# Substitutions in a minibinder against a Pseudomonas phage tail terminator-like protein

Target sequence: MSELKVNAALVSAYLATGIIPQARTAFEGVTFEPKAGQTWARLTNLISYREKVGMASGDSSEVGGILQIDLRYPKGVGTGPMLADADTLMRLFDPPKALIYEGQKVKIRRVQRRAISVEDIWQTVSVDVYYWANIVQP

Starting binder, 72 residues: SSEELAEIVRDFLESTKFFRSMARELLKEVIEAGEKGPEELAEAMKELIEILEFMANNRKNYLERAREMLQQ

This is the structural model for those sequences.
């Protein structure tokens, strides 16, 4: 439950930017076929750790990880649009901002843009969102 | 197309729902911070203002997209 809310907070923030619609975003475990000439994105949530915090009842735990957001653009169209979209993500996830989703708070440790790369017919810019949250089952 | 316009409107409504929910929670933090002191209040207000500014920019961007679609 709580890990689902952490992921939902991160994904909902990404979708709220509107830089790439949900229909053109590849989520984990969901089949997605990009179309040549259309921008698209892939989201990958890499949970790095889960640790118990304290010995009290209520099962408090800290979870942390990285949301990787890969933005894919057709090759050869320049870098202006992709850098503008990456900047929007950077501003939304700018630390020490907290995301709040259905009572679940997710703190952003940092956000980092990786170098632009070219893979096949795509040019890609990636944004890594480093996060943590306390999760407590009711 | 009408389908593309509907997608723009739906995306705007979902974005608005997200930011309104976040702003509502941040307002609670502003109220709590006001009881603690001016430095705490200023920090909480800064976060709320940033979200409100993001909402305003998103509204402008979605309206522009909708207008462009209607001109096609």
């Amino acid at each position: 439950m709580s890990e689902l809310k952490v992921n939902a907070a991160l994904v909902s923030a990404y979708l709220a930017t509107g830089i790439i619609p949900q229909a053109r975003t590849a989520f984990e475990g969901v089949t997605f076929e990009p179309k040549a000439g259309q921008t698209w994105a892939r989201l990958t949530n890499l949970i790095s750790y889960r640790e118990k915090v304290g010995m009290a009842s209520g099962d408090s735990s800290e979870v942390g990880g990285i949301l990787q957001i890969d933005l894919r653009y057709p090759k050869g169209v320049g870098t202006g649009p992709m850098l503008a979209d990456a900047d929007t993500l950077m501003r939304l996830f700018d630390p020490p901002k907290a995301l709040i989703y259905e009572g679940q708070k997710v703190k952003i440790r940092r956000v980092q843009r990786r170098a632009i790369s070219v893979e096949d017919i795509w040019q890609t810019v990636s944004v890594d969102v480093y996060y943590w949250a306390n999760i407590v089952q009711p | 197309s009408s389908e593309e316009l509907a997608e723009i409107v739906r995306d705007f409504l979902e974005s608005t729902k997200f930011f309104r929910s976040m702003a509502r929670e941040l307002l609670k933090e502003v109220i709590e911070a006001g009881e603690k002191g001016p430095e705490e209040l200023a920090e909480a207000m800064k976060e709320l203002i940033e979200i409100l500014e993001f909402m305003a920019n998103n509204r402008k961007n979605y309206l522009e997209r909708a207008r462009e679609m209607l001109q096609q």

The target site comprised helical residues (Ser12, Ala13, Ala16, Thr17, Thr88, Arg91, Leu92), strand residues (Lys97 to Ile100, Lys105, Lys107) and the loop residues Gly18 and Pro96. Every structure and binding outcome here was computed, and nothing was measured. Each trial made one or two substitutions in the running best, initially the starting binder.

## Trial 1

Phenylalanine 18 was changed to methionine in the binder's first helix. The starting binder could not be placed reliably on the target, so Phe18 had no assignable partners.

Predicted affinity for the variant went down. It also lacked a reliable placement, leaving no contacts to explain the decline.

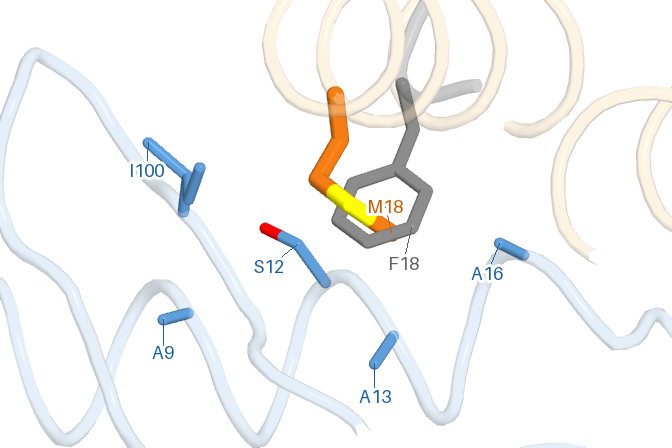
Phenylalanine 18 to methionine near target Ser12, Ala13 and Ala16, with the old side chain gray, the new one orange and target residues blue. Each close-up shows one of several predicted models, with close polar atoms joined by dashes; the text follows the consensus of the predictions, so the two can differ.

## Trial 2

Phenylalanine 19 to tryptophan was paired with glutamate 25 to glutamine, both in the first helix and neither with established contacts.

Modelled binding with the pair worsened. The docking remained uncertain, and the effects of the larger ring and the lost charge could not be separated.

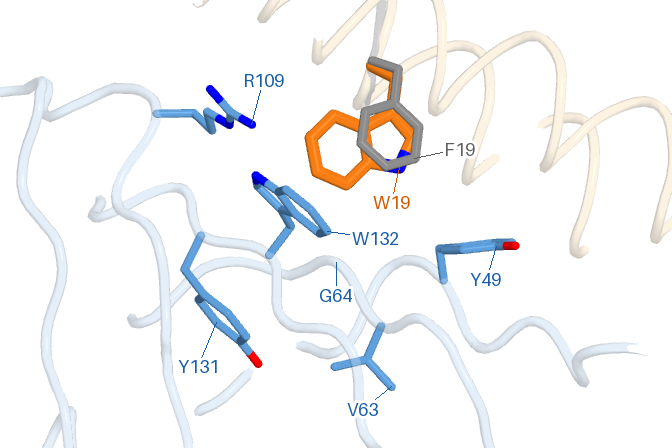
Phenylalanine 19 to tryptophan, with the old binder overlaid on the variant's pose near target Tyr49, Val63, Arg109 and Trp132.

## Trial 3

Glutamate 29 to glutamine, in the first helix, came with glutamate 50 to glycine, in the second. Neither glutamate had known partners.

Relative to the starting binder, the variant was predicted to bind far better, and it became the running best. It had a well-defined pose in which Gln29 packed against and hydrogen-bonded to target Lys105, while Gly50 grazed target Pro96 and Lys97. Glycine may have let the helix approach more closely, but neither substitution was tested alone.

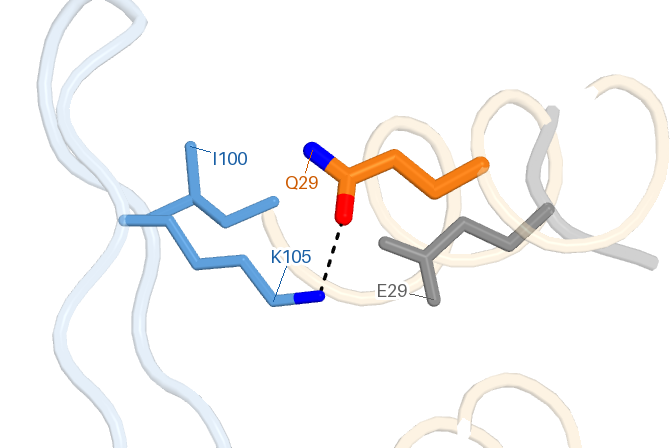
Glutamate 29 to glutamine beside target Ile100 and Lys105.

## Trial 4

Glutamate 47 was changed to valine in the second helix. The glutamate had rested on target Ala98 and formed salt bridges with target Lys105 and Lys107.

Carrying valine, the binder was severely impaired in predicted binding, and no dependable pose remained. Valine cannot pair with lysines, so the loss probably removed an electrostatic anchor.

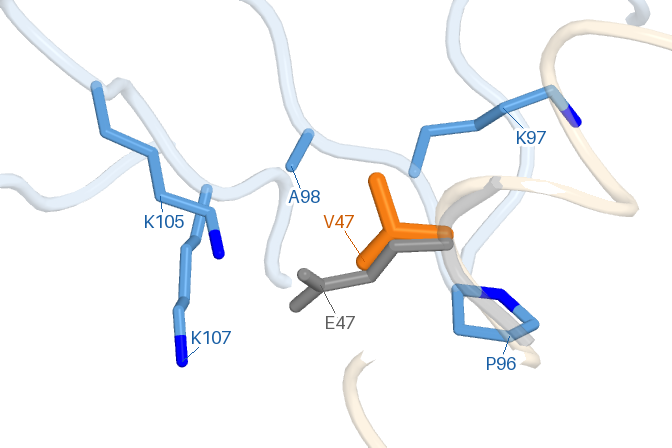
Valine replacing glutamate 47, overlaid on the earlier pose near target Ala98, Lys105 and Lys107.

## Trial 5

Lysine 46 to leucine was combined with arginine 65 to tryptophan, both in the second helix. Lys46 had lain against target Pro96, and Arg65 had hydrogen-bonded to the backbone of target Thr17 and Gly18.

With these substitutions, computed binding suffered badly, and the placement became uncertain. Losing either contact, or both positive charges, could have been responsible.

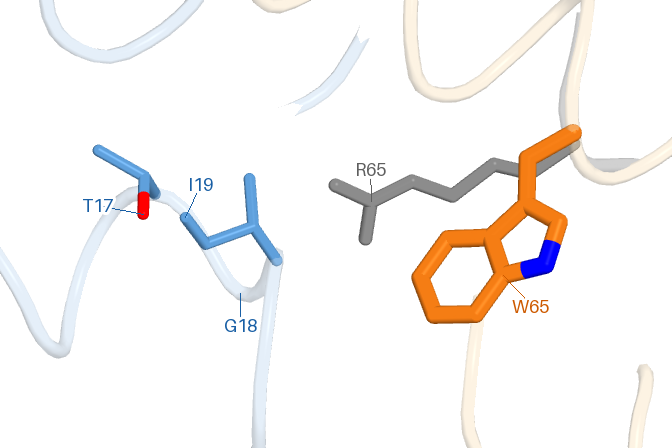
Tryptophan replacing arginine 65, overlaid on the earlier pose near target Thr17, Gly18 and Ile19.

## Trial 6

Serine 15 was changed to glutamate in the first helix. The serine had hydrogen-bonded to the backbone of target Ala16.

Applied to the running best, the substitution strongly disfavored predicted binding. The binder no longer docked convincingly. Glutamate is longer and normally cannot donate a hydrogen bond, which likely made it a poor partner for a backbone carbonyl.

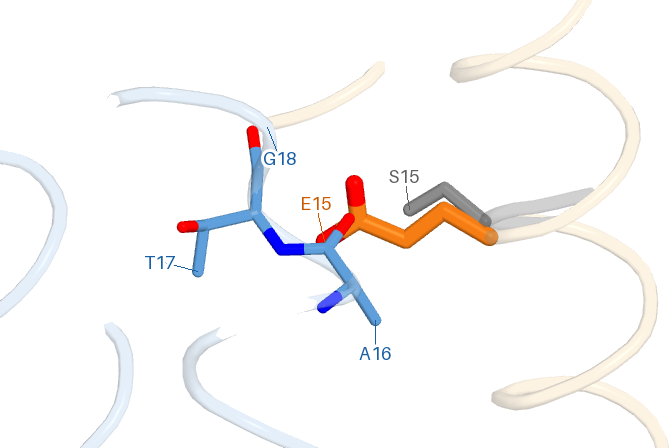
Glutamate replacing serine 15, overlaid on the earlier pose near target Ala16, Thr17 and Gly18.

## Trial 7

Glutamate 47 to aspartate shortened the side chain that touched target Ala98 and bridged target Lys105 and Lys107.

Predicted affinity went up, and the variant became the running best. Asp47 kept all those contacts. In addition, the binder's Gly50 backbone hydrogen-bonded to target Lys97, and binder Ile51 packed against the same lysine. The shorter acid probably drew the helix closer while preserving the charge that valine had lacked.

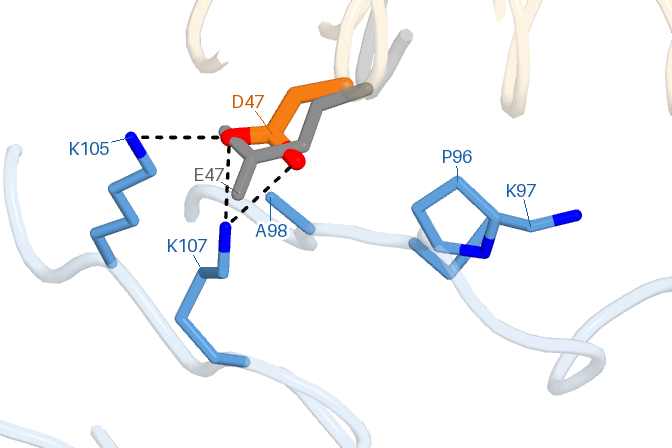
Glutamate 47 to aspartate among target Lys97, Ala98, Lys105 and Lys107.

## Trial 8

Serine 15 to alanine removed the hydroxyl from the residue bonded to the backbone of target Ala16.

Modelled binding with alanine worsened sharply, and the pose became unreliable. Since alanine is smaller than serine, crowding was an unlikely cause, which pointed to the hydrogen bond itself.

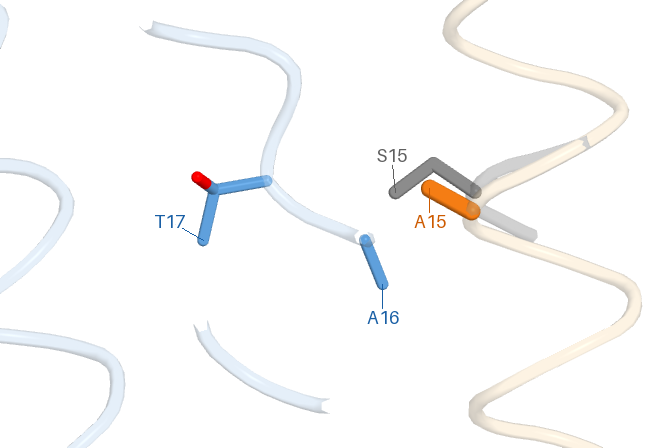
Serine 15 to alanine beside target Ala16 and Thr17.

## Trial 9

Glutamate 32 was changed to alanine late in the first helix, where it had made no consistent contact with the target.

Relative to the running best, the variant was expected to bind worse. Ala32 did not engage the target either, but binder Asn61 lost its hydrogen bond to target Thr88. The contacts did not explain this distant effect.

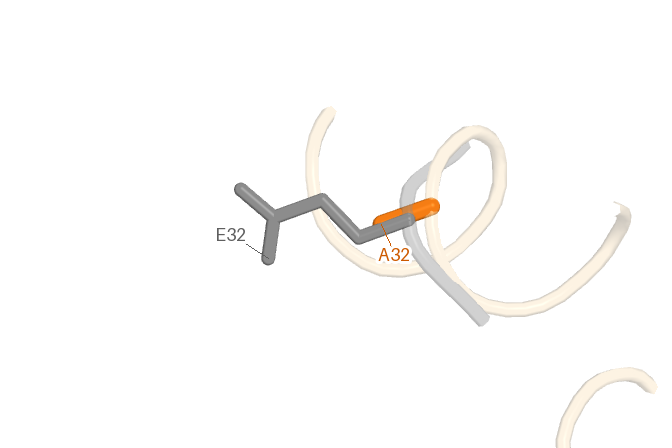
Glutamate 32 to alanine, with no target residue close enough to draw.

## Trial 10

Glutamate 43 to glutamine was paired with aspartate 47 to tyrosine in the second helix. Both acids had formed salt bridges with target Lys107, and Asp47 had also contacted target Lys105 and Ala98.

Carrying both, the binder was greatly impaired in predicted binding. It adopted a different pose, with Gln43 making no lasting contact. Tyr47 packed against target Leu46, Ile66, Arg114 and Asp128, and hydrogen-bonded to the last two and to target Gln68. Removing both acids probably released the original site, and the new contacts did not compensate.

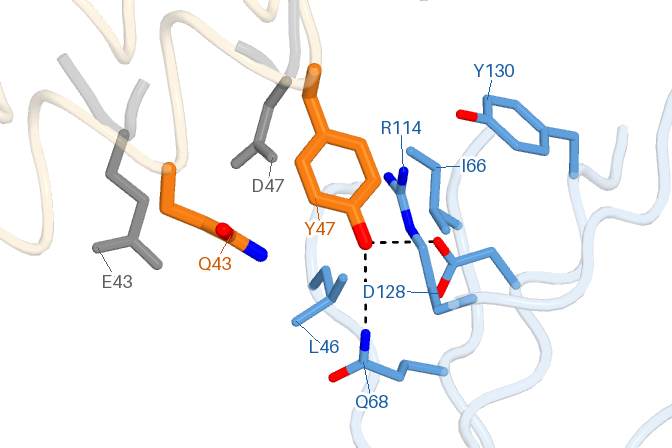
Aspartate 47 to tyrosine and glutamate 43 to glutamine, with the old binder overlaid on the variant's pose near target Gln68, Arg114 and Asp128.

## Trial 11

Serine 15 to valine put a branched, nonpolar side chain at the hydrogen bond to target Ala16.

Here computed binding suffered heavily, and no trustworthy pose emerged. Like alanine and glutamate, valine lacks a hydroxyl, the likely common cause.

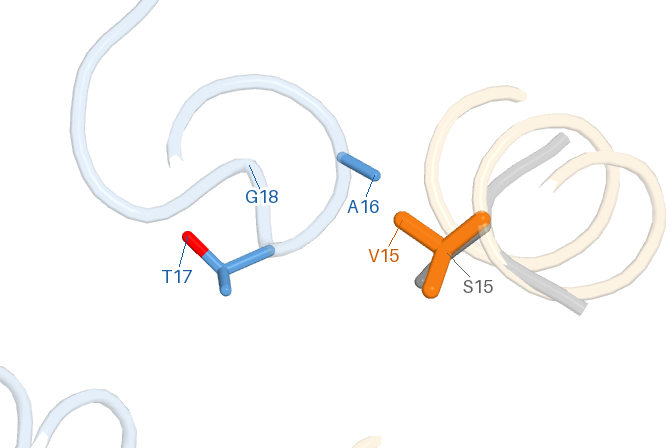
Serine 15 to valine beside target Ala16, Thr17 and Gly18.

## Trial 12

Lysine 46, which lay against target Pro96, was changed to tyrosine.

Applied to the running best, tyrosine strongly disfavored modelled binding. It found no steady partner, and packing was also lost between binder Phe19 and target Ala13, and between binder Asn57 and target Arg91. The rigid ring perhaps could not follow the flexible lysine's path, shifting the binder.

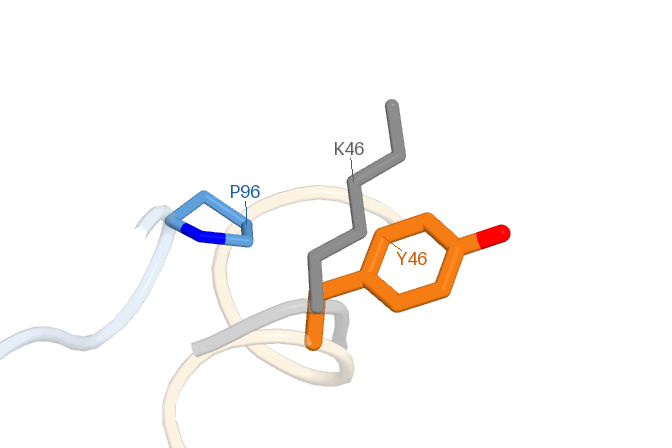
Lysine 46 to tyrosine near target Pro96.

## Trial 13

Serine 15 to lysine came with leucine 26 to methionine, both in the first helix. Ser15 had bonded to the backbone of target Ala16, and Leu26 had packed against target Ile100.

Predicted affinity for the variant fell steeply, and its placement was uncertain. Losing the serine could have sufficed, given the earlier substitutions there, so the methionine's effect remained unknown.

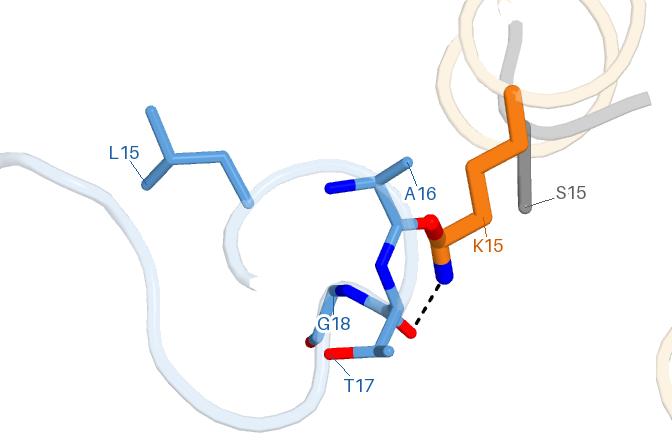
Serine 15 to lysine beside target Leu15, Ala16, Thr17 and Gly18.

## Trial 14

Phenylalanine 19 to tyrosine was combined with glutamine 29 to methionine. Phe19 had nestled against target Ala13, Ala16 and Leu92. Gln29 had touched target Ile100 and Lys105, hydrogen-bonding to the lysine.

Modelled binding with the pair worsened greatly. Tyr19 retained only Ala16, and Met29 kept the packing without the hydrogen bond. Binder Met22 gained contact with target Ile100, and binder Glu25 bonded to the backbone of target Glu102 and Gly103. Meanwhile, binder Lys46, Gly50 and Ile51 lost their hold on target Pro96 and Lys97. The binder seemed to have tilted, though either substitution could have caused this.

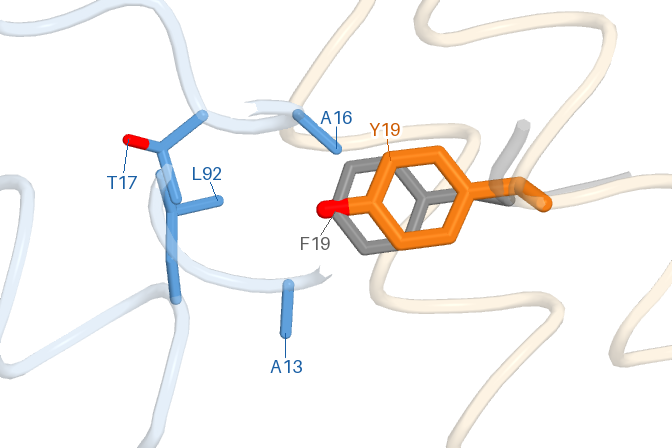
Phenylalanine 19 to tyrosine near target Ala13, Ala16, Thr17 and Leu92.

## Trial 15

Methionine 22 was changed to glutamine in the first helix, where it had packed against target Leu99.

Relative to the running best, the variant was predicted to bind better, and it was carried forward. Gln22 kept the packing and added a hydrogen bond to the backbone of target Ile100, although binder Phe19 lost contact with target Ala13. An amide of similar reach to methionine probably suited this strand because it could also satisfy an exposed backbone group.

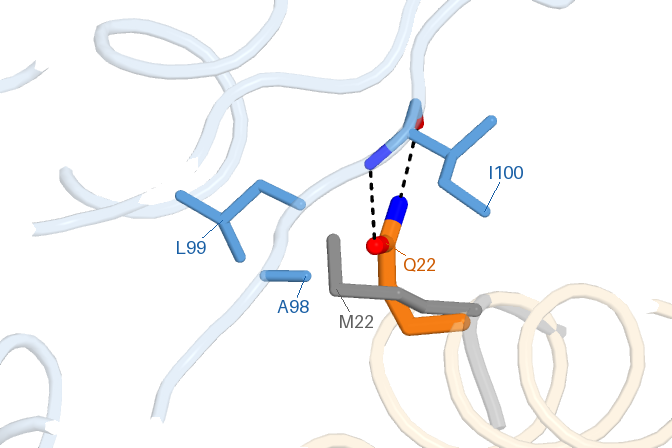
Methionine 22 to glutamine beside target Ala98, Leu99 and Ile100.

## Trial 16

Leucine 26 to tryptophan enlarged the side chain resting on target Ile100.

Carrying tryptophan, the binder was much impaired in computed binding. Trp26 packed against target Ala98, Ile100 and Lys105 and bonded to the Ala98 backbone, while binder Ser15 gained packing with target Ala16. However, the second helix lost the contacts of Glu43, Lys46 and Asp47 with target Lys107, Pro96 and Ala98, respectively. The bulky ring likely wedged that helix away.

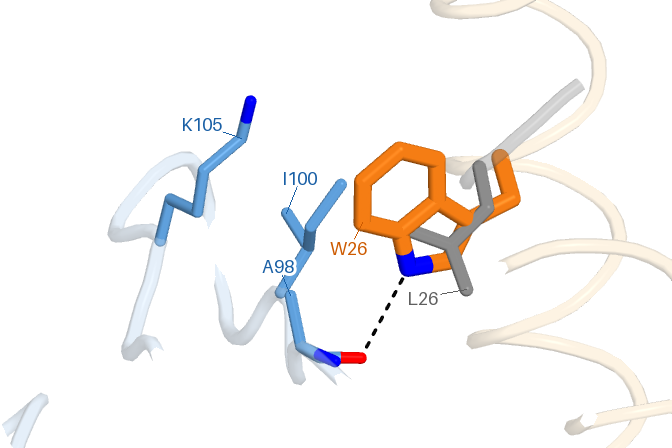
Leucine 26 to tryptophan beside target Ala98, Ile100 and Lys105.

## Trial 17

Glutamate 43 to lysine reversed the charge of a residue salt-bridged to target Lys107.

With this reversal, predicted binding suffered severely, and the docking became unreliable. An attraction had presumably become a repulsion between two lysines.

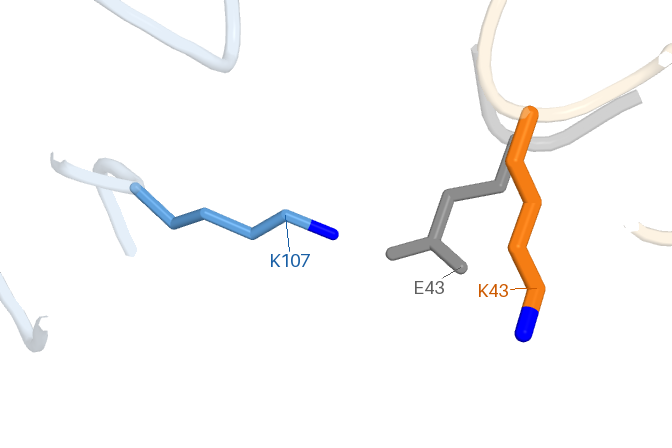
Glutamate 43 to lysine near target Lys107.

## Trial 18

Glutamate 43 to methionine placed a neutral side chain at the same salt bridge with target Lys107.

Applied to the running best, methionine strongly disfavored expected binding. Met43 made no persistent target contact. Repulsion was therefore unnecessary for a large decline, suggesting that the salt bridge itself mattered.

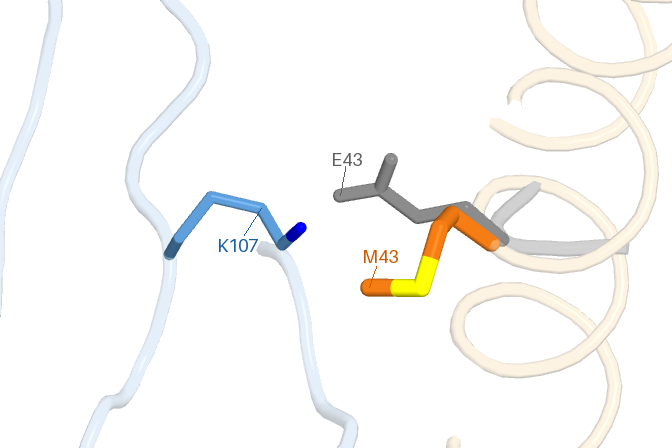
Glutamate 43 to methionine near target Lys107.

## The final design

The best design came from trial 15 and carried methionine 22 to glutamine, glutamate 29 to glutamine, glutamate 47 to aspartate and glutamate 50 to glycine. It had a confidently modelled interface and was predicted to bind far better than the starting binder.

Final sequence: SSEELAEIVRDFLESTKFFRSQARELLKQVIEAGEKGPEELAEAMKDLIGILEFMANNRKNYLERAREMLQQ

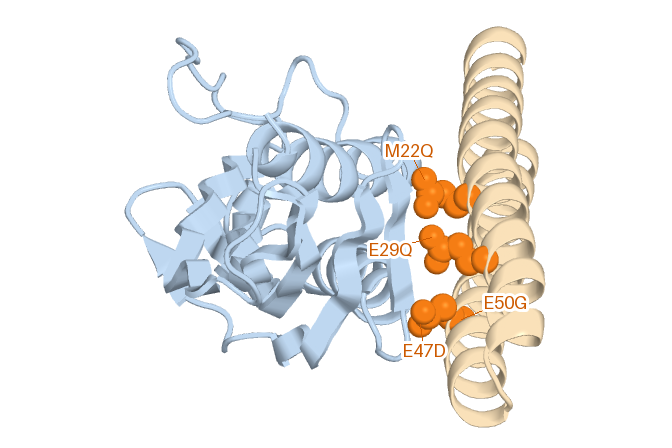
The final complex, with the target pale blue, the binder pale orange and the substituted side chains as orange spheres.

## What this target wants from a binder

The predictions favored acids at binder positions 43 and 47, facing target Lys107 and Lys105, with aspartate preferred at 47. They also favored serine at 15 and glutamine at 22, each hydrogen-bonding to target backbone. Glutamine at 29 and glycine at 50 were favored as a pair.

Modelled packing came from binder Phe18 and Phe19 around target Ala16, Leu26 on target Ile100, Lys46 on target Pro96, Ile51 on target Lys97, and Phe54 on target Thr88, Arg91 and Leu92. Binder Asn61 and Tyr62 added hydrogen bonds to target Thr88 and Thr17, although positions 51, 54, 61 and 62 were never varied.

The predictions disfavored removing either acid, replacing Ser15, and putting bulky rings at 26 or 46. Extra contacts were not enough when they displaced existing ones, and even Glu32, outside the interface, was better retained than changed to alanine.